Interviewer: The target is a WGR domain-containing protein from Burkholderiales: MNITSANALSVGKYLLSPLIKLTESGQYAASVSVRSGRGSGTHDRIFRFTPFFATREEATLYALTQGRSFVRQAT

The starting design is a 73-residue minibinder: MSKKEKKLKKLYKKAAKIGEKEDPFIASIMKSAAKKGKMSEPAIKILTNMVLESDEYSEEMKETFKEALEVMQ

Predicted complex (target, then binder):
């Protein structure tokens, strides 16, 4: 199925897509999908983070800031 | 809108303006926050940490985020 990337962030040739999960405790866990490449040669990596957040918005922001930091280090 | 909220909105807009020159990522986020007139304290802490941990940002940017956090608390 195709997933709409409403919160995705483009950084150069990378696409950062936050992946937010509501945990049993009612807090949100943050991960980020980092997709690189052009056309048919894309690669997709997922990074899971340890902090939990009270809201989806906070978790989304954290995922994007951390994913962006990773992309800057890898270049 | 309260006096505190009006002050924060001005600070968000200021950060957005600085971000247009320094970091489009910050500009986009702070423009949205200014439009809504709100941002949570944890969200401001996340951005403030990012800004203070890097040498890429002006003192004006760093002070803007510090002031926003102070007003919010």
């Amino acid at each position: 199925m195709n997933i709409t990337s409403a919160n995705a962030l483009s950084v150069g040739k990378y696409l950062l897509s936050p992946l937010i999960k509501l945990t049993e405790s009612g807090q949100y866990a943050a991960s980020v999908s980092v997709r690189s490449g052009r056309g048919s040669g894309t690669h997709d990596r997922i990074f899971r983070f340890t902090p939990f957040f009270a809201t989806r918005e906070e978790a989304t922001l954290y995922a994007l800031t951390q994913g962006r930091s990773f992309v800057r280090q890898a270049t | 809108m309260s006096k505190k909220e009006k002050k924060l909105k001005k600070l968000y807009k200021k950060a957005a303006k600085i971000g247009e020159k320094e970091d489009p990522f910050i500009a986009s986020i702070m423009k949205s926050a200014a439009k809504k007139g709100k941002m949570s304290e944890p969200a401001i802490k996340i951005l403030t940490n990012m800004v203070l941990e890097s040498d890429e940002y002006s003192e004006e940017m760093k002070e803007t985020f510090k002031e926003a956090l102070e007003v919010m608390q």

Where do they meet?

Designer: Mainly along a helical face of the target, where Leu61, Tyr62, Leu64 and Thr65, with Leu9 from a strand, form a largely nonpolar patch. Target Glu58 lies at one end, Arg68 and Arg72 at the other. All structures and binding outcomes here are computed, not measured. Each round mutates the template, the best design so far.

Interviewer: What is the expected outcome of A15L with L47F?

Designer: Binder Leu47, in helix 3, rests on target Leu61; Ala15, in helix 1, has no steady contact. Greatly diminished binding is predicted. No reliable pose emerges; the rigid ring may fit poorly, though A15L could also contribute.

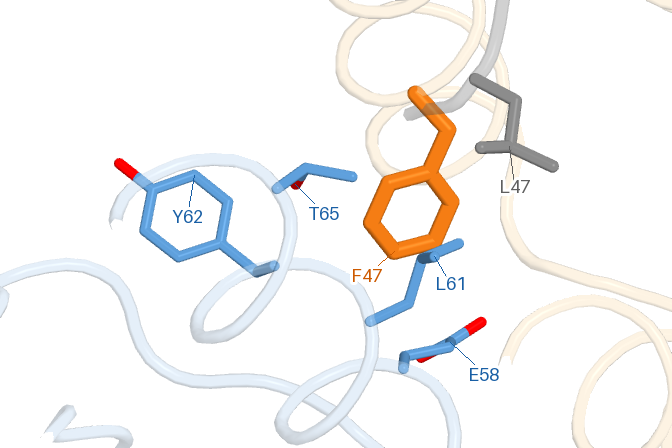
L47F near target Glu58, Leu61, Tyr62 and Thr65, with the old side chain gray, the new orange and target residues blue. Only one of the repeated predictions is pictured each time, with dashes for its possible hydrogen bonds; the text counts only contacts that most of the models share.

Interviewer: Any binding penalty from S40G with M50A?

Designer: Binder Ser40, in a loop, hydrogen-bonds to target Glu58, and Met50, in helix 3, covers target Thr65. Yes, a predicted penalty. Gly40 loses the bond and Ala50 only grazes Thr65. Those losses probably outweigh new packing between binder Glu56 and target Arg72.

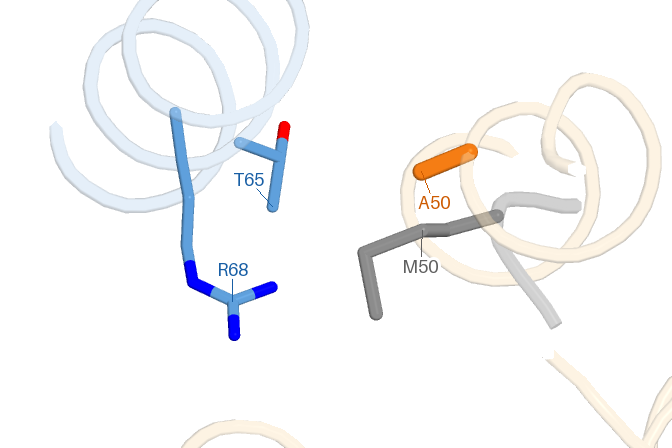
M50A near target Thr65 and Arg68.

Interviewer: Is I29L with S40N a gain, a loss or neutral?

Designer: Binder Ile29, in helix 2, brushes target Leu61, while Ser40 bonds to target Glu58. A large predicted loss. The binder's placement becomes uncertain, so contacts cannot explain why such modest changes cost so much.

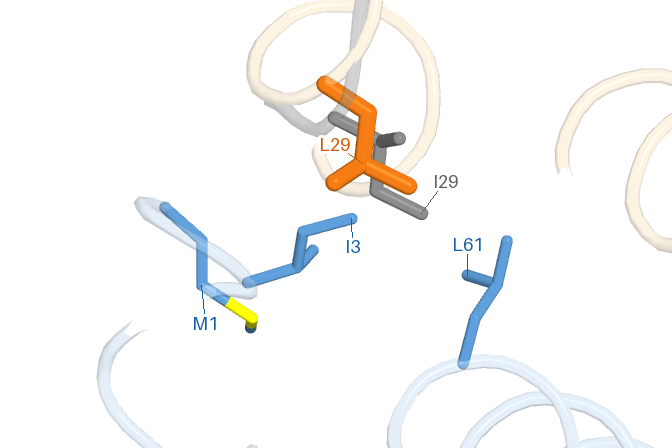
I29L near target Met1, Ile3 and Leu61.

Interviewer: What do you expect from D23I, F25G and L47P?

Designer: Binder loop residue Asp23 forms a salt bridge with target Arg68. Phe25, in helix 2, lies against target Leu9, Leu64, Thr65 and Arg68, and Leu47 against target Leu61. Predicted binding is far weaker, with no dependable pose. The charge and ring are gone, and proline may distort helix 3.

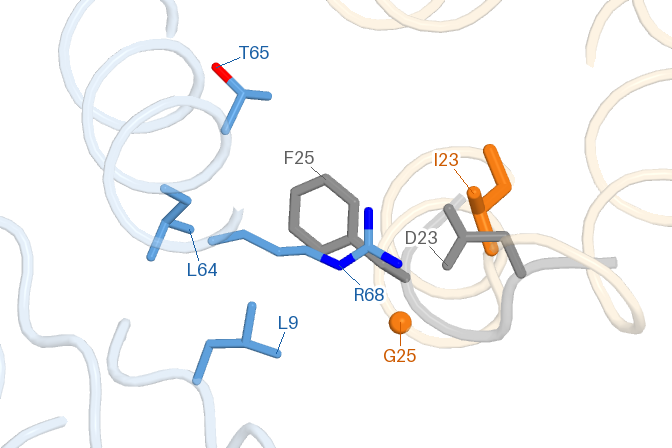
F25G and D23I, laid onto the template's pose, near target Leu9, Leu64, Thr65 and Arg68.

Interviewer: Any penalty from I46W with E56W?

Designer: Binder Ile46, in helix 3, sits against target Leu61, Tyr62 and Thr65; loop residue Glu56 pairs with target Arg72. Yes, a heavy one is predicted. No convincing complex results. Tryptophan may be too bulky at 46, and cannot form a salt bridge at 56.

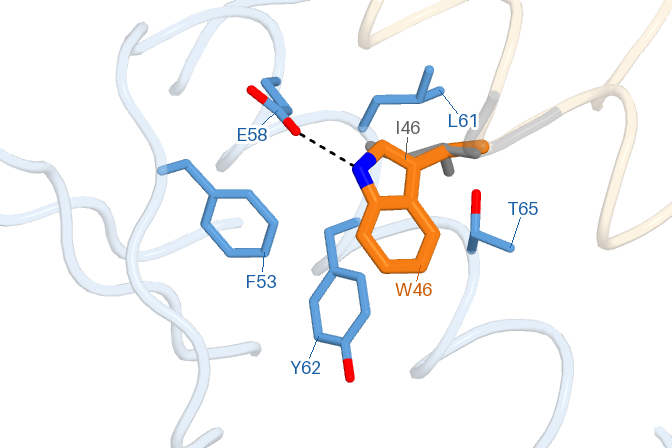
I46W near target Phe53, Glu58, Leu61, Tyr62 and Thr65.

Interviewer: How would you label F25I, I29W and P42E?

Designer: Binder Phe25 covers the patch around target Leu9, Ile29 skims target Leu61, and Pro42, in helix 3, leans on target Glu58. A large modelled loss, leaving the pose unresolved. Lost aromatic packing, crowding at 29 and repulsion from Glu58 are all plausible.

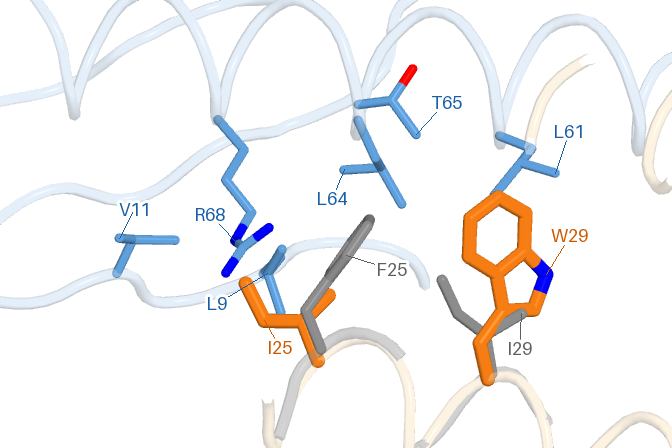
F25I and I29W, laid onto the template's pose, near target Leu9, Val11, Leu61, Leu64, Thr65 and Arg68.

Interviewer: What should F25D with L47M do?

Designer: Binder Phe25 and Leu47 both contact the target's leucines. Binding is expected to fall sharply, and no trustworthy pose remains. Placing a short, charged aspartate against nonpolar surface is likely costly, though this pair does not isolate it.

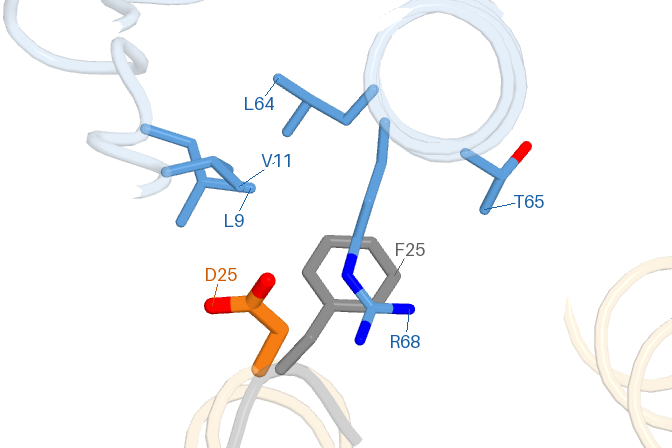
F25D, laid onto the template's pose, near target Leu9, Val11, Leu64, Thr65 and Arg68.

Interviewer: Does F25M with S40N carry a penalty?

Designer: Binder Phe25 touches target Leu9 and Leu64, and Ser40 bonds to target Glu58. Yes, a severe predicted one, without a settled pose. Flexible methionine may poorly replace a flat ring, or asparagine may misfit, as S40N also accompanied I29L.

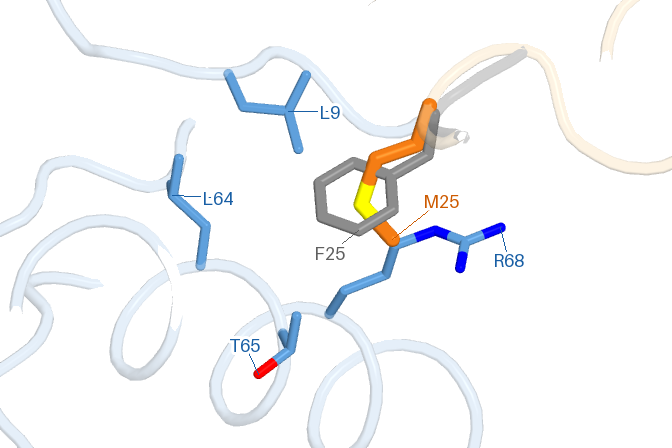
F25M, laid onto the template's pose, near target Leu9, Leu64, Thr65 and Arg68.

Interviewer: Gain, loss or neutral for F25E with A43V?

Designer: Binder Phe25 spans target Leu9 and Arg68; Ala43, in helix 3, lightly touches target Glu58 and Leu61. A large computed loss, with no clear placement. Glutamate probably suits this patch poorly despite the nearby arginine, and valine may crowd the interface.

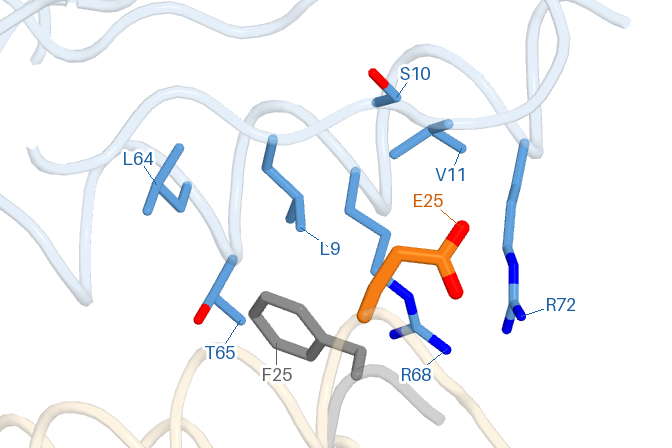
F25E near target Leu9, Ser10, Val11, Leu64, Thr65, Arg68 and Arg72.

Interviewer: What is expected of I46Q with E56H?

Designer: Binder Ile46 meets target Leu61, Tyr62 and Thr65, and Glu56 bridges to target Arg72. Modelled binding is much diminished. The pose is uncertain, but a polar group in the central patch and a missing negative charge could each hurt. The starting design remains the template.

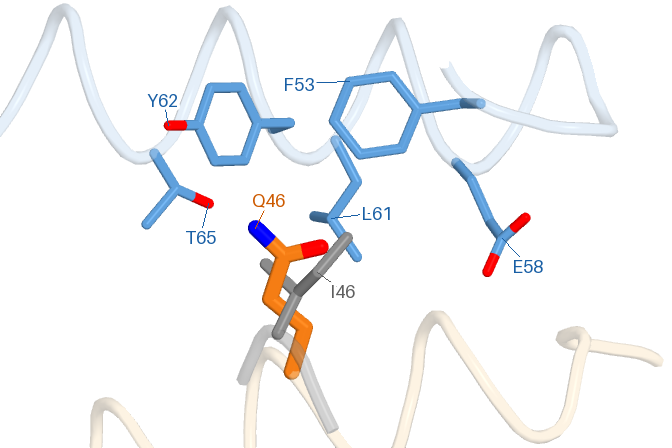
I46Q near target Phe53, Glu58, Leu61, Tyr62 and Thr65.

Interviewer: Any penalty from I26V with L47M?

Designer: Binder Ile26, in helix 2, has no lasting target contact; Leu47 rests on target Leu61. None; the prediction is a bonus, and both enter the template. Met47 still meets Leu61, and Val26 still lacks steady contact, so contacts don't explain the gain. Flexible methionine or smaller valine may ease packing.

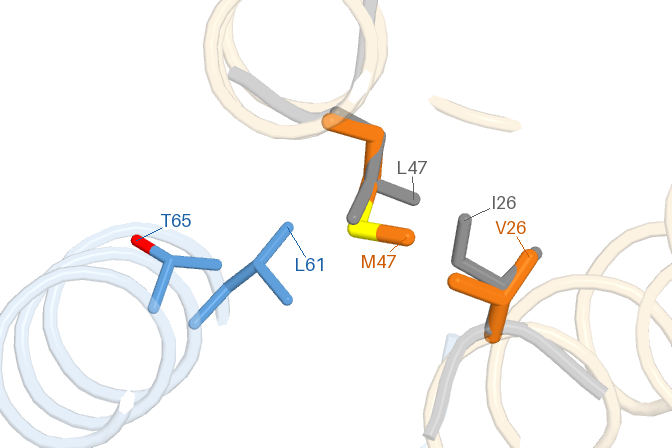
L47M and I26V with target Leu61 and Thr65.

Interviewer: How would you label K6R, P42R and A43S?

Designer: Binder Lys6, in helix 1, has no steady target partner; Pro42 leans on target Glu58, and Ala43 grazes target Glu58 and Leu61. A predicted gain, so all three carry forward. Arg42 hydrogen-bonds to the backbone of target Phe52 and lies against Phe53 and Glu58, while Arg6 and Ser43 add no contacts. Arginine's reach and positive charge beside Glu58 plausibly help, though its effect is not isolated.

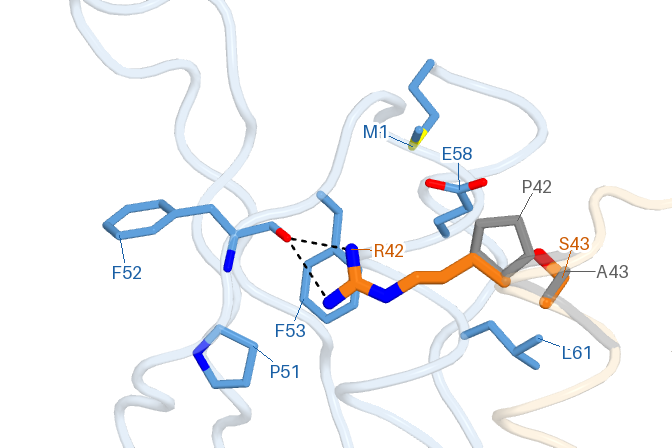
P42R and A43S near target Met1, Pro51, Phe52, Phe53, Glu58 and Leu61.

Interviewer: What is the expected outcome of R42E with I46V?

Designer: Binder Arg42 engages target Phe52, Phe53 and Glu58; Ile46 covers target Leu61, Tyr62 and Thr65. Binding is predicted to be far weaker, with no reliable pose. Glutamate may repel Glu58, and valine may underfill the central patch.

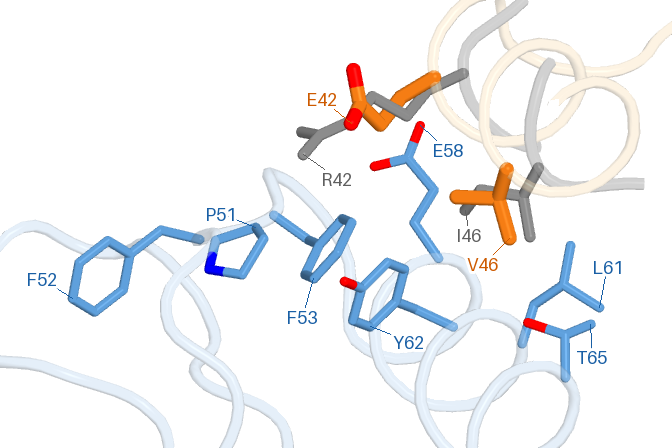
I46V and R42E near target Pro51, Phe52, Phe53, Glu58, Leu61, Tyr62 and Thr65.

Interviewer: Any penalty from F25Y with E63N?

Designer: Binder Phe25 contacts target Leu9, Leu64, Thr65 and Arg68; binder Glu63, in helix 4, has no stable contact. None; predicted binding improves, and both join the template. Tyr25 gives up Leu64, keeps the other contacts and hydrogen-bonds to Thr65's backbone and side chain. Its hydroxyl may anchor the ring, although Asn63, without steady contact, could contribute indirectly.

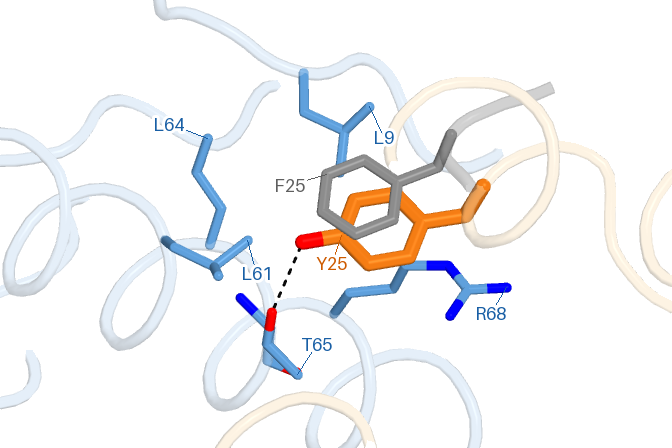
F25Y near target Leu9, Leu61, Leu64, Thr65 and Arg68.

Interviewer: Gain, loss or neutral for Y25F with R42S?

Designer: Binder Tyr25 bonds to target Thr65, and Arg42 to target Phe52. A large predicted loss. Phe25 regains target Leu64, but Ser42 touches only target Glu58. Losing hydrogen bonds at both positions is the likely cause.

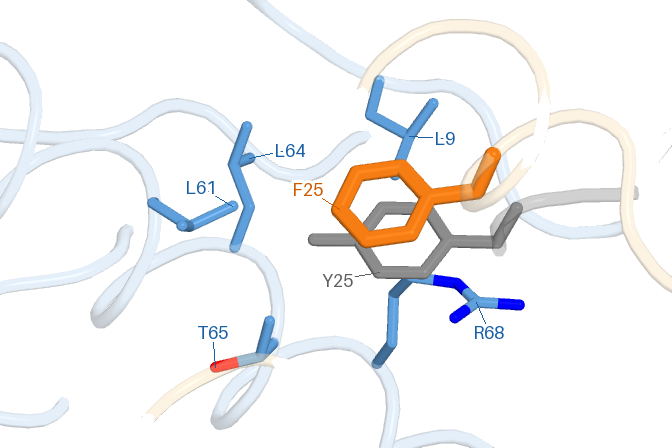
Y25F near target Leu9, Leu61, Leu64, Thr65 and Arg68.

Interviewer: What do you expect from Y25I, K36N and M50Y?

Designer: Binder Tyr25 contacts target Leu9, Thr65 and Arg68; Lys36, in helix 2, skims target Glu57; Met50 covers target Thr65. Greatly diminished binding is expected. Ile25 reaches only target Leu64, and Asn36 has no steady partner. Tyr50 still meets Thr65, but binder Ile46 no longer does. Losing the anchored ring may matter, as may extra bulk at 50.

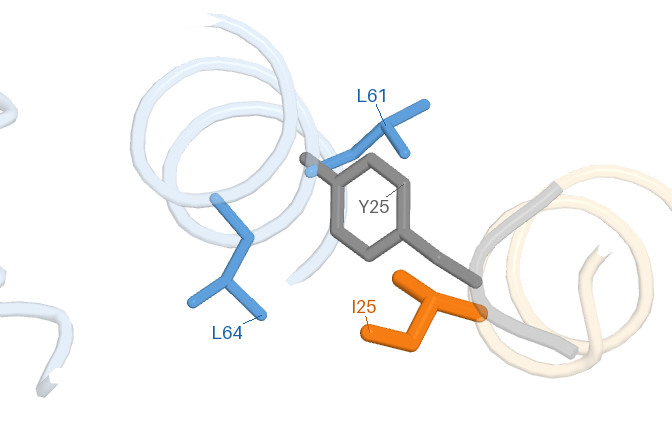
Y25I near target Leu61 and Leu64, with the old binder laid onto the new pose.

Interviewer: Which design is best overall?

Designer: The one carrying K6R, F25Y, I26V, P42R, A43S, L47M and E63N, with a confidently modelled interface and far better predicted binding than the start: MSKKERKLKKLYKKAAKIGEKEDPYVASIMKSAAKKGKMSERSIKIMTNMVLESDEYSEEMKNTFKEALEVMQ

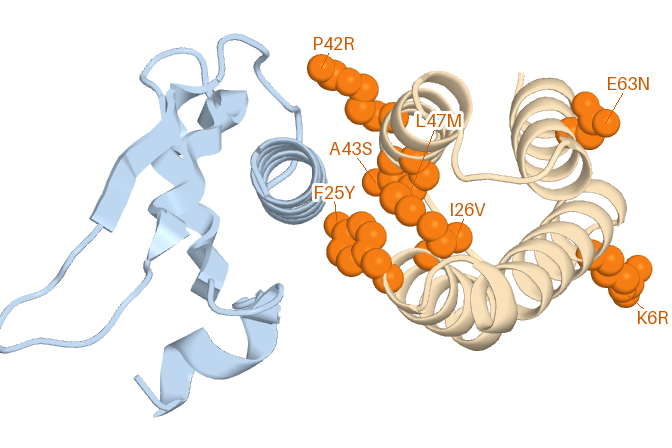
The final complex, with the target pale blue, the binder pale orange and side chains that differ from the start as orange spheres.

Interviewer: What does this target want from a binder?

Designer: The predictions favor a nonpolar center with polar anchors. Binder Ile29, Ile46, Met47 and Met50 cover target Leu61, Tyr62 and Thr65. Binder position 25 suits an aromatic ring, particularly tyrosine bonding to Thr65, and 42 suits arginine reaching the target's Phe52 loop. Binder Ser40 bonds to target Glu58, while acidic Asp23 and Glu56 complement target Arg68 and Arg72.

They disfavor designs with nonaromatic residues at 25, glutamate at 42, phenylalanine or proline at 47, or replacements for Ser40, Ile46, Met50 or Glu56. Since the mutations always come in groups, each individual preference remains an inference.